User: The target is a bacterial four helix bundle protein with this sequence: MEQKKFNLEERLIEFCVLALEAIEELPNTKVGKYFEDQIMRSCSSPALNYGEAQAAESRKDFIHKMKIILKELRETSISFKILSRKGVLNTDKSKATMQEVGELIAIFTKSIETAEKNS

The starting binder is a 76-residue minibinder: QPEPSVSEVAEALFILAEEATSESIKEFLLEVLLEFISDFARGGNFDPEDREVLRDIYRAAEQALRRRRRSRRRRQ

Folding the sequences together gives this model.
């Protein structure tokens, strides 16, 4: 009866939730508080900007909005990589977040490249 | 960083086309998707798993594009 469609917006929302849950395990230190604040902004921005990409009326505007999403995904990925290398965050949720953001980065990078070639 | 799955990119492009609100952007993204799959097919590096998925996506995108172009002509 119930058939869920593929929904890229939903995937970005679920990624944001996963990232927010992962950072709940950050220690209450200066480093932990800094990255909590950084990641809260960068992990939510892709889903928030996706609506503007959906509403784009020109190829140039669409590609621009997509690049903003990619930028924020990359910032989130780097933040998690830093925390992992410092040994501050190494939980199942943080590993799942790093895997998902890597997949999203790859998808958006290639999609933007292909769209640019055809614009 | 590993290369993205070709089928994941194709799926993303199809979803982007479905969710775009502008008809011109929908058609653009469907055209982008068809070209992306065509370029991959010309490369000749077919993973059997990707081949089946990409064929299905290509047919769906081609049909969607034909329907939109047909509807635009009727409104003219």
């Amino acid at each position: 009866m119930e058939q869920k469609k593929f929904n890229l917006e939903e995937r970005l929302i679920e990624f944001c939730v996963l990232a927010l849950e992962a950072i709940e395990e950050l220690p209450n230190t200066k480093v932990g508080k800094y990255f909590e604040d950084q990641i809260m902004r960068s992990c939510s921005s892709p889903a928030l900007n996706y609506g503007e990409a959906q509403a784009a009326e020109s190829r140039k505007d669409f590609i621009h909005k997509m690049k903003i999403i990619l930028k924020e995904l990359r910032e989130t990925s780097i933040s998690f990589k830093i925390l992992s290398r410092k040994g501050v965050l190494n939980t199942d949720k943080s590993k799942a977040t790093m895997q998902e953001v890597g997949e999203l980065i790859a998808i958006f990078t290639k999609s933007i490249e292909t769209a640019e070639k055809n614009s | 960083q590993p290369e993205p799955s070709v089928s994941e990119v194709a799926e993303a492009l199809f979803i982007l086309a479905e969710e775009a609100t502008s008809e011109s952007i929908k058609e653009f993204l469907l055209e982008v998707l068809l070209e992306f799959i065509s370029d991959f097919a010309r490369g000749g590096n077919f993973d059997p798993e990707d081949r089946e998925v990409l064929r299905d996506i290509y047919r769906a995108a081609e049909q969607a594009l034909r329907r939109r172009r047909r509807s635009r002509r009727r409104r003219q």

Where do they meet?

Advisor: The binder lays its first two helices, and the loop between them, against the target. The site includes the target's hydrophobic Leu8, Phe62, Met66 and Ile107, along with its polar Asn7, Tyr50, Gln54 and Lys110. All structures and outcomes here are a model's predictions, plausible but never checked by experiment.

User: What does the replacement I15L do in the binder's first helix?

Advisor: Predicted affinity rises sharply, and this variant becomes the running best. Ile15 rests against target Phe6, Asn7 and Leu8, whereas Leu15 keeps only Asn7. However, binder Glu19 now reaches target Asn7 and Leu8 and hydrogen bonds to the Leu8 backbone. Moving the branch away from the main chain may let this helix settle more favorably.

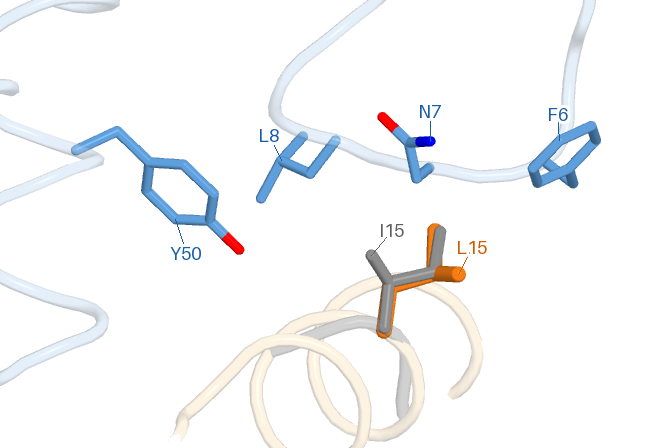
I15L near target Phe6, Asn7, Leu8 and Tyr50, with the old side chain gray, the new one orange and target residues blue. Only one of the repeated predictions is pictured each time, with dashes for its possible hydrogen bonds; the discussion ignores those that don't recur across predictions.

User: With Leu15 in place, what about A12L in the same helix?

Advisor: It ranks worse and is dropped. Ala12 only grazes target Ile107, while leucine reaches Leu8, Ile107 and Phe108. Yet binder Leu15 leaves target Asn7, and binder Glu19 loses a hydrogen bond to the target's Glu9 backbone. The added bulk probably nudges the helix out of position.

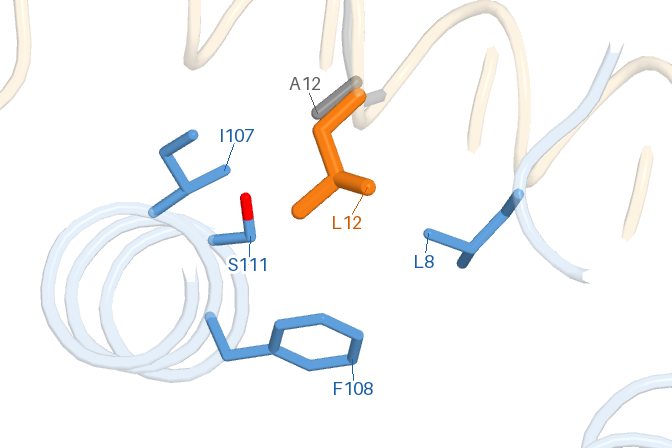
A12L with target Leu8, Ile107, Phe108 and Ser111.

User: And L13M, next door?

Advisor: This comes out ahead in the prediction, so Met13 joins Leu15 in the running best. Both side chains lie against target Ser111, but binder Pro4 now meets target Glu103 and binder Ala12 sits closer to target Ile107. Flexible, unbranched methionine may allow a snugger fit.

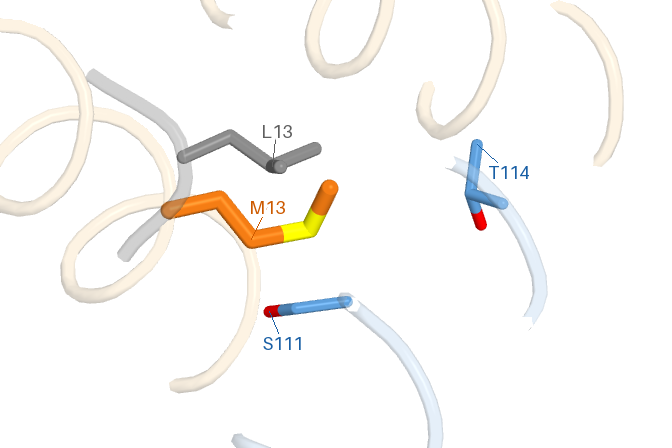
L13M beside target Ser111 and Thr114.

User: Does Q1A, at the binder's N-terminus, matter?

Advisor: Predicted affinity is about the same, so Gln1 stays. Glutamine just brushes target Lys81 and alanine just brushes target Gln99, suggesting that this loose end contributes little.

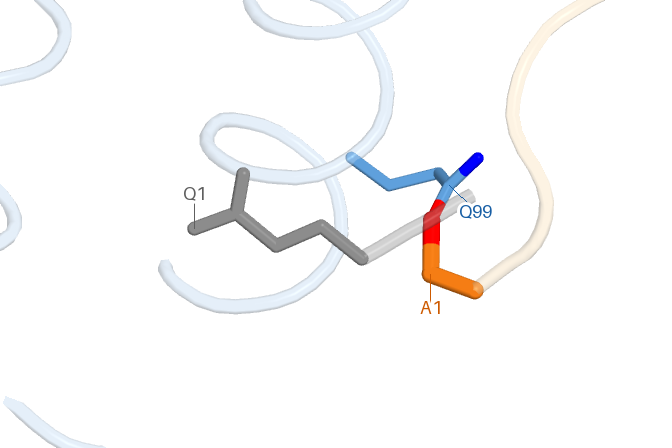
Q1A near target Gln99, with the old binder superimposed on the new pose.

User: What about V9L in the first helix together with E31R in the second?

Advisor: The pair ranks level with the running best and is not kept. Binder residue 9 shifts from target Lys110 to Ile107, while binder Met13 picks up Lys110. Glu31 hardly contacts target Arg59, and Arg31 puts a like charge near it. Meanwhile, binder Glu8 is no longer close to the similarly negative target Glu103. Gains and losses may cancel, but the replacements cannot be judged separately.

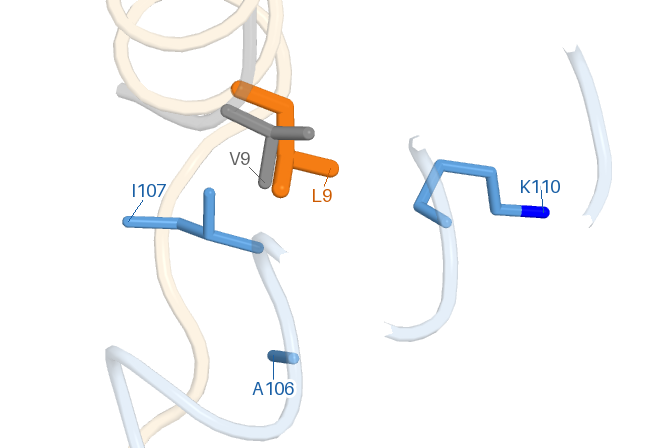
V9L with target Ala106, Ile107 and Lys110.

User: How does E19R fare, near the end of the first helix?

Advisor: Predicted affinity falls steeply, and Glu19 is retained. The glutamate nestles among target Asn7, Leu8, Tyr50 and Gln54, hydrogen bonding to Tyr50 and to the backbone of Leu8 and Glu9. Those backbone groups begin a target helix, where exposed NH groups welcome a negative charge. Arginine is positive and longer, so it presumably fits poorly, though the model finds no reliable placement for this binder.

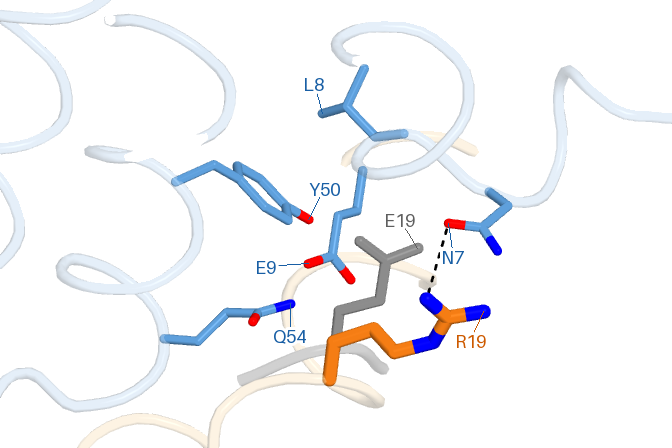
E19R with target Asn7, Leu8, Glu9, Tyr50 and Gln54.

User: And D39E, in the second helix?

Advisor: The ranking is essentially unchanged, so Asp39 stays. Either acid forms a salt bridge with target Lys117, whose flexible side chain can probably accommodate both lengths.

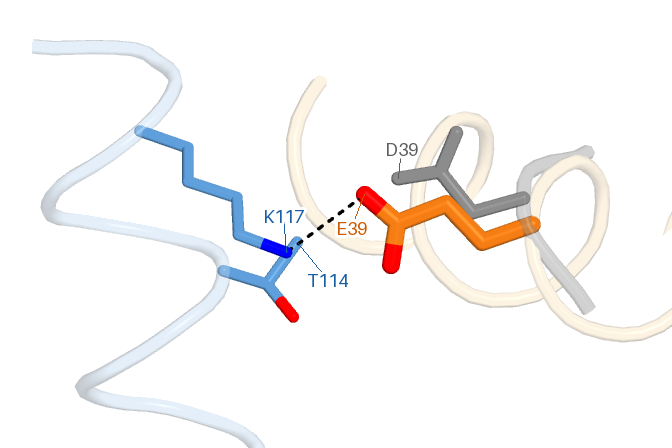
D39E near target Thr114 and Lys117.

User: What happens with E19Y?

Advisor: It scores far below the running best and is discarded. There is no dependable modelled complex to inspect. Tyrosine can hydrogen bond, but a bulky neutral ring is unlikely to reproduce glutamate's bonds to both the target backbone and Tyr50.

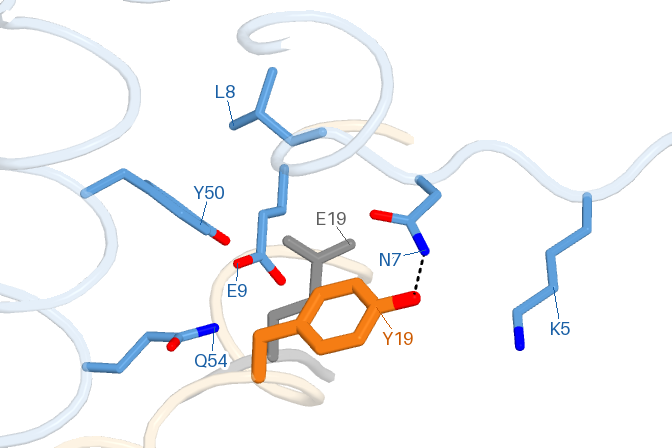
E19Y with target Lys5, Asn7, Leu8, Glu9, Tyr50 and Gln54.

User: What about T21S, in the loop between the helices?

Advisor: Predicted affinity holds steady, and Thr21 remains. Both residues bond to the backbone of target Gln54 through their own backbone and their hydroxyl. Threonine's methyl group appears dispensable.

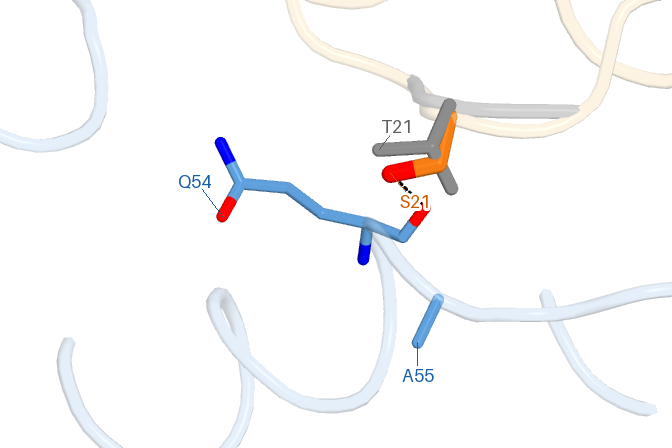
T21S beside target Gln54 and Ala55.

User: What if L15I restores the original residue, now with Met13 present?

Advisor: That comes out behind in the prediction, so Leu15 is kept. Here both isomers touch target Asn7 and Leu8, and the contacts do not explain the difference. Leucine's greater preference for helices may contribute, and the result agrees with the earlier swap at this position.

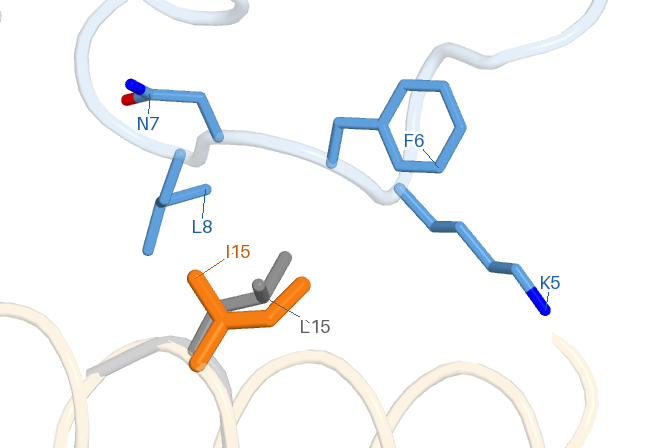
L15I with target Lys5, Phe6, Asn7 and Leu8.

User: How about F36I in the second helix?

Advisor: Predicted affinity is much lower, and Phe36 stays. The ring lies against target Lys110, while isoleucine touches both Lys110 and Thr114. Farther away, binder Pro4 loses target Glu103, and binder Glu19 loses its contact with target Leu8 and its bond to the Glu9 backbone. A flat ring against lysine's long side chain may help set the angle of the whole binder.

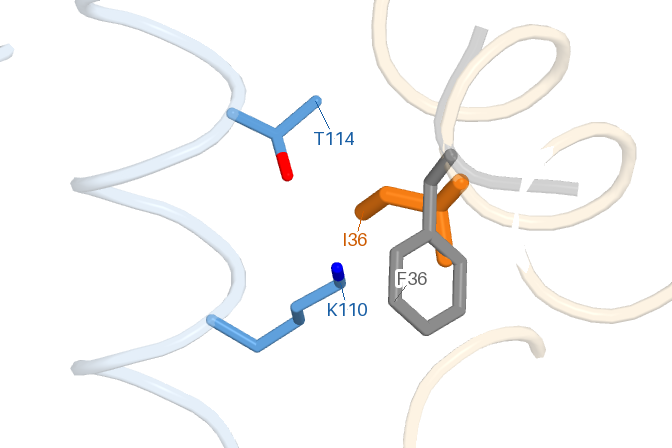
F36I with target Lys110 and Thr114.

User: What does E19Q do?

Advisor: It ranks far worse and is not carried forward. Glutamine still touches target Tyr50 and Gln54 and hydrogen bonds to Tyr50 and Asn7, but the bonds to the Leu8 and Glu9 backbone vanish. A new salt bridge from binder Glu8 to target Lys4 does not compensate. Since glutamine nearly matches glutamate in shape, the charged carboxylate seems to be what matters.

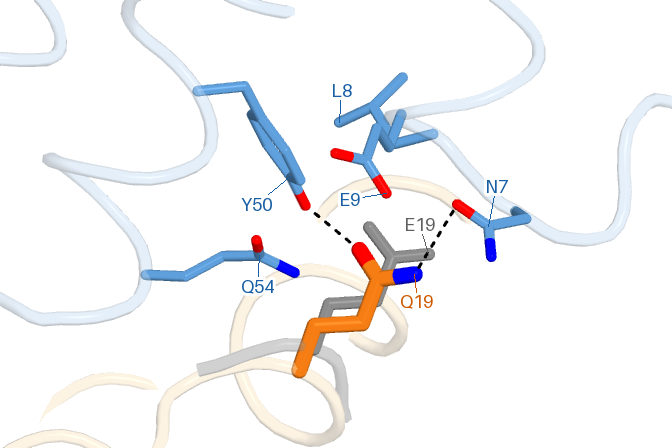
E19Q with target Asn7, Leu8, Glu9, Tyr50 and Gln54.

User: And A12I?

Advisor: Predicted affinity falls a long way, so Ala12 remains. Alanine touches target Ile107, isoleucine adds target Leu8, and binder Glu8 gains a salt bridge to target Arg11. But binder Glu19 loses its contact with target Leu8 and, as with A12L, its bond to the Glu9 backbone. Both larger residues seem to wedge the helix away from its preferred position.

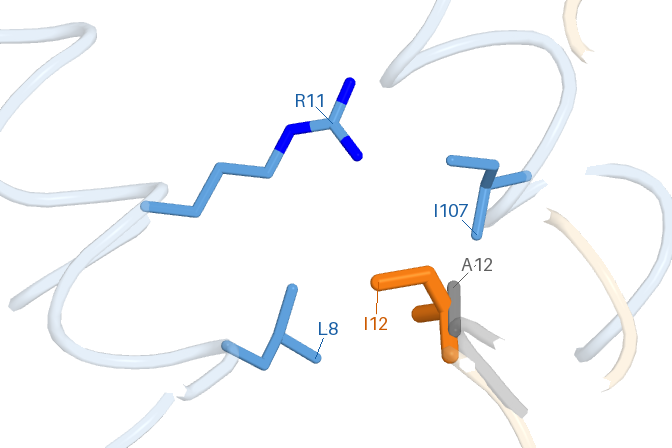
A12I with target Leu8, Arg11 and Ile107.

User: What about E19A combined with S24A in the second helix?

Advisor: This variant comes out far behind in the prediction, and neither replacement is kept. The model cannot place it with confidence. Alanine cannot make Glu19's side-chain hydrogen bonds, whereas Ser24 only skims target Glu57. The other variants at position 19 make E19A the likelier cause, although S24A is not tested alone.

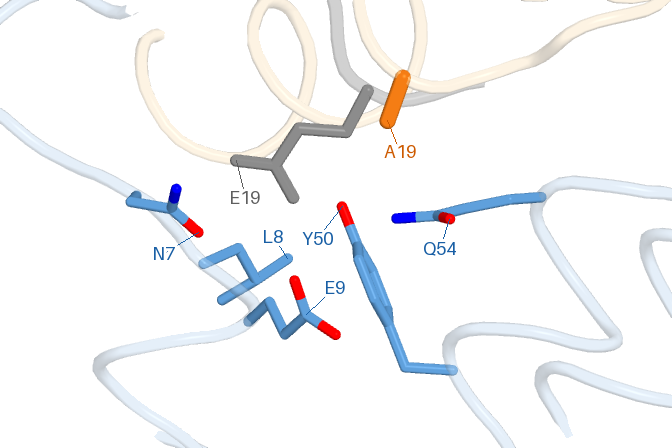
E19A with target Asn7, Leu8, Glu9, Tyr50 and Gln54.

User: And T21F in the loop, with E35A in the second helix?

Advisor: Together they score above the running best and are both adopted. Phe21 gives up threonine's hydroxyl bond, but keeps the backbone bond to target Gln54 and spreads its ring over Gln54 and Ala55. Binder Glu19 trades its packing against Gln54 for a backbone hydrogen bond to it. Ala35 largely gives up Glu35's contact with target Asn118, and binder Glu8 moves away from target Glu103. The ring's coverage may help, but the credit cannot be assigned to either replacement alone.

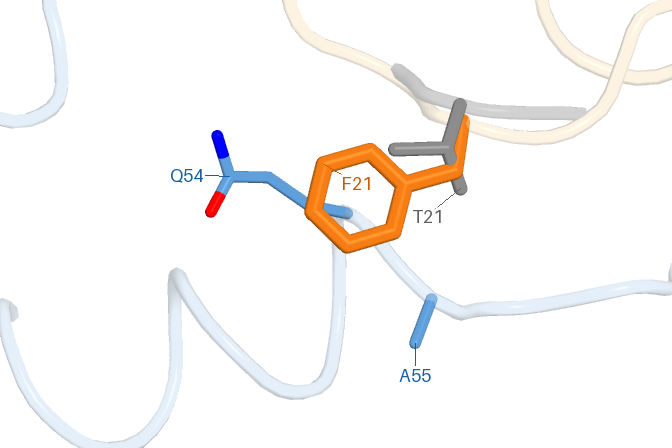
T21F beside target Gln54 and Ala55.

User: On that background, what does F28T do in the second helix?

Advisor: Predicted affinity is far lower, so Phe28 is retained. Its ring spans target Arg59, Ala115 and Ser119, while threonine reaches only Arg59. The small polar side chain probably leaves this patch underfilled, and modest contact shifts at binder Pro4 and Phe36 do not make up for it.

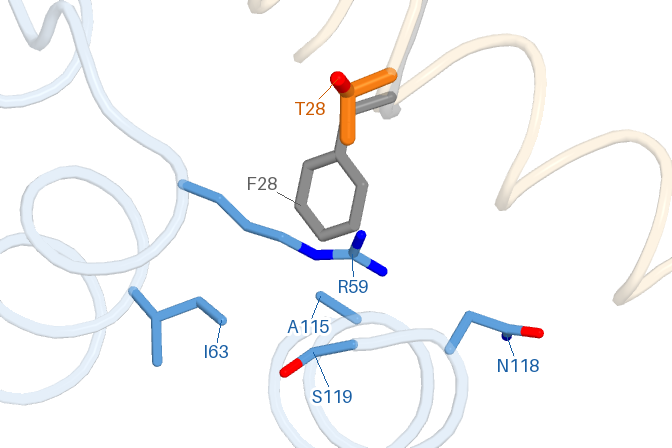
F28T with target Arg59, Ile63, Ala115, Asn118 and Ser119.

User: Which design is best overall?

Advisor: The one carrying L13M, I15L, T21F and E35A. It ranks far better than the start, and its interface is predicted with confidence.

Its sequence is: QPEPSVSEVAEAMFLLAEEAFSESIKEFLLEVLLAFISDFARGGNFDPEDREVLRDIYRAAEQALRRRRRSRRRRQ

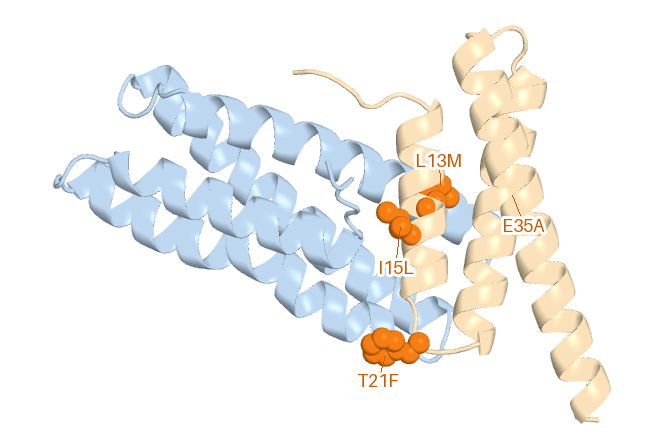
The whole final complex, with the target pale blue, the binder pale orange and side chains that differ from the start as orange spheres.

User: What does this target want from a binder?

Advisor: The predictions favor a glutamate at binder position 19, bonded to target Tyr50 and the backbone of Leu8 and Glu9. Nearby on that helix, they favor a small alanine at 12 facing target Ile107, methionine at 13 against Ser111, and leucine at 15 against Asn7 and Leu8.

On the second helix, they favor phenylalanine at 28, across target Arg59, Ala115 and Ser119, and at 36, against Lys110. Binder Leu16, Ile25, Leu29 and Val32 add hydrophobic packing, though none is varied here. Binder position 21 keeps its backbone bond to target Gln54 with every side chain tried, and phenylalanine there is favored in combination with Ala35. Either acid at 39 pairs with target Lys117.

The predictions argue against removing the carboxylate at 19, adding bulk at 12, placing isoleucine at 15, or exchanging the rings at 28 and 36 for smaller branched residues. Extra local contact is not expected to help if it disturbs Glu19's hold on the target backbone.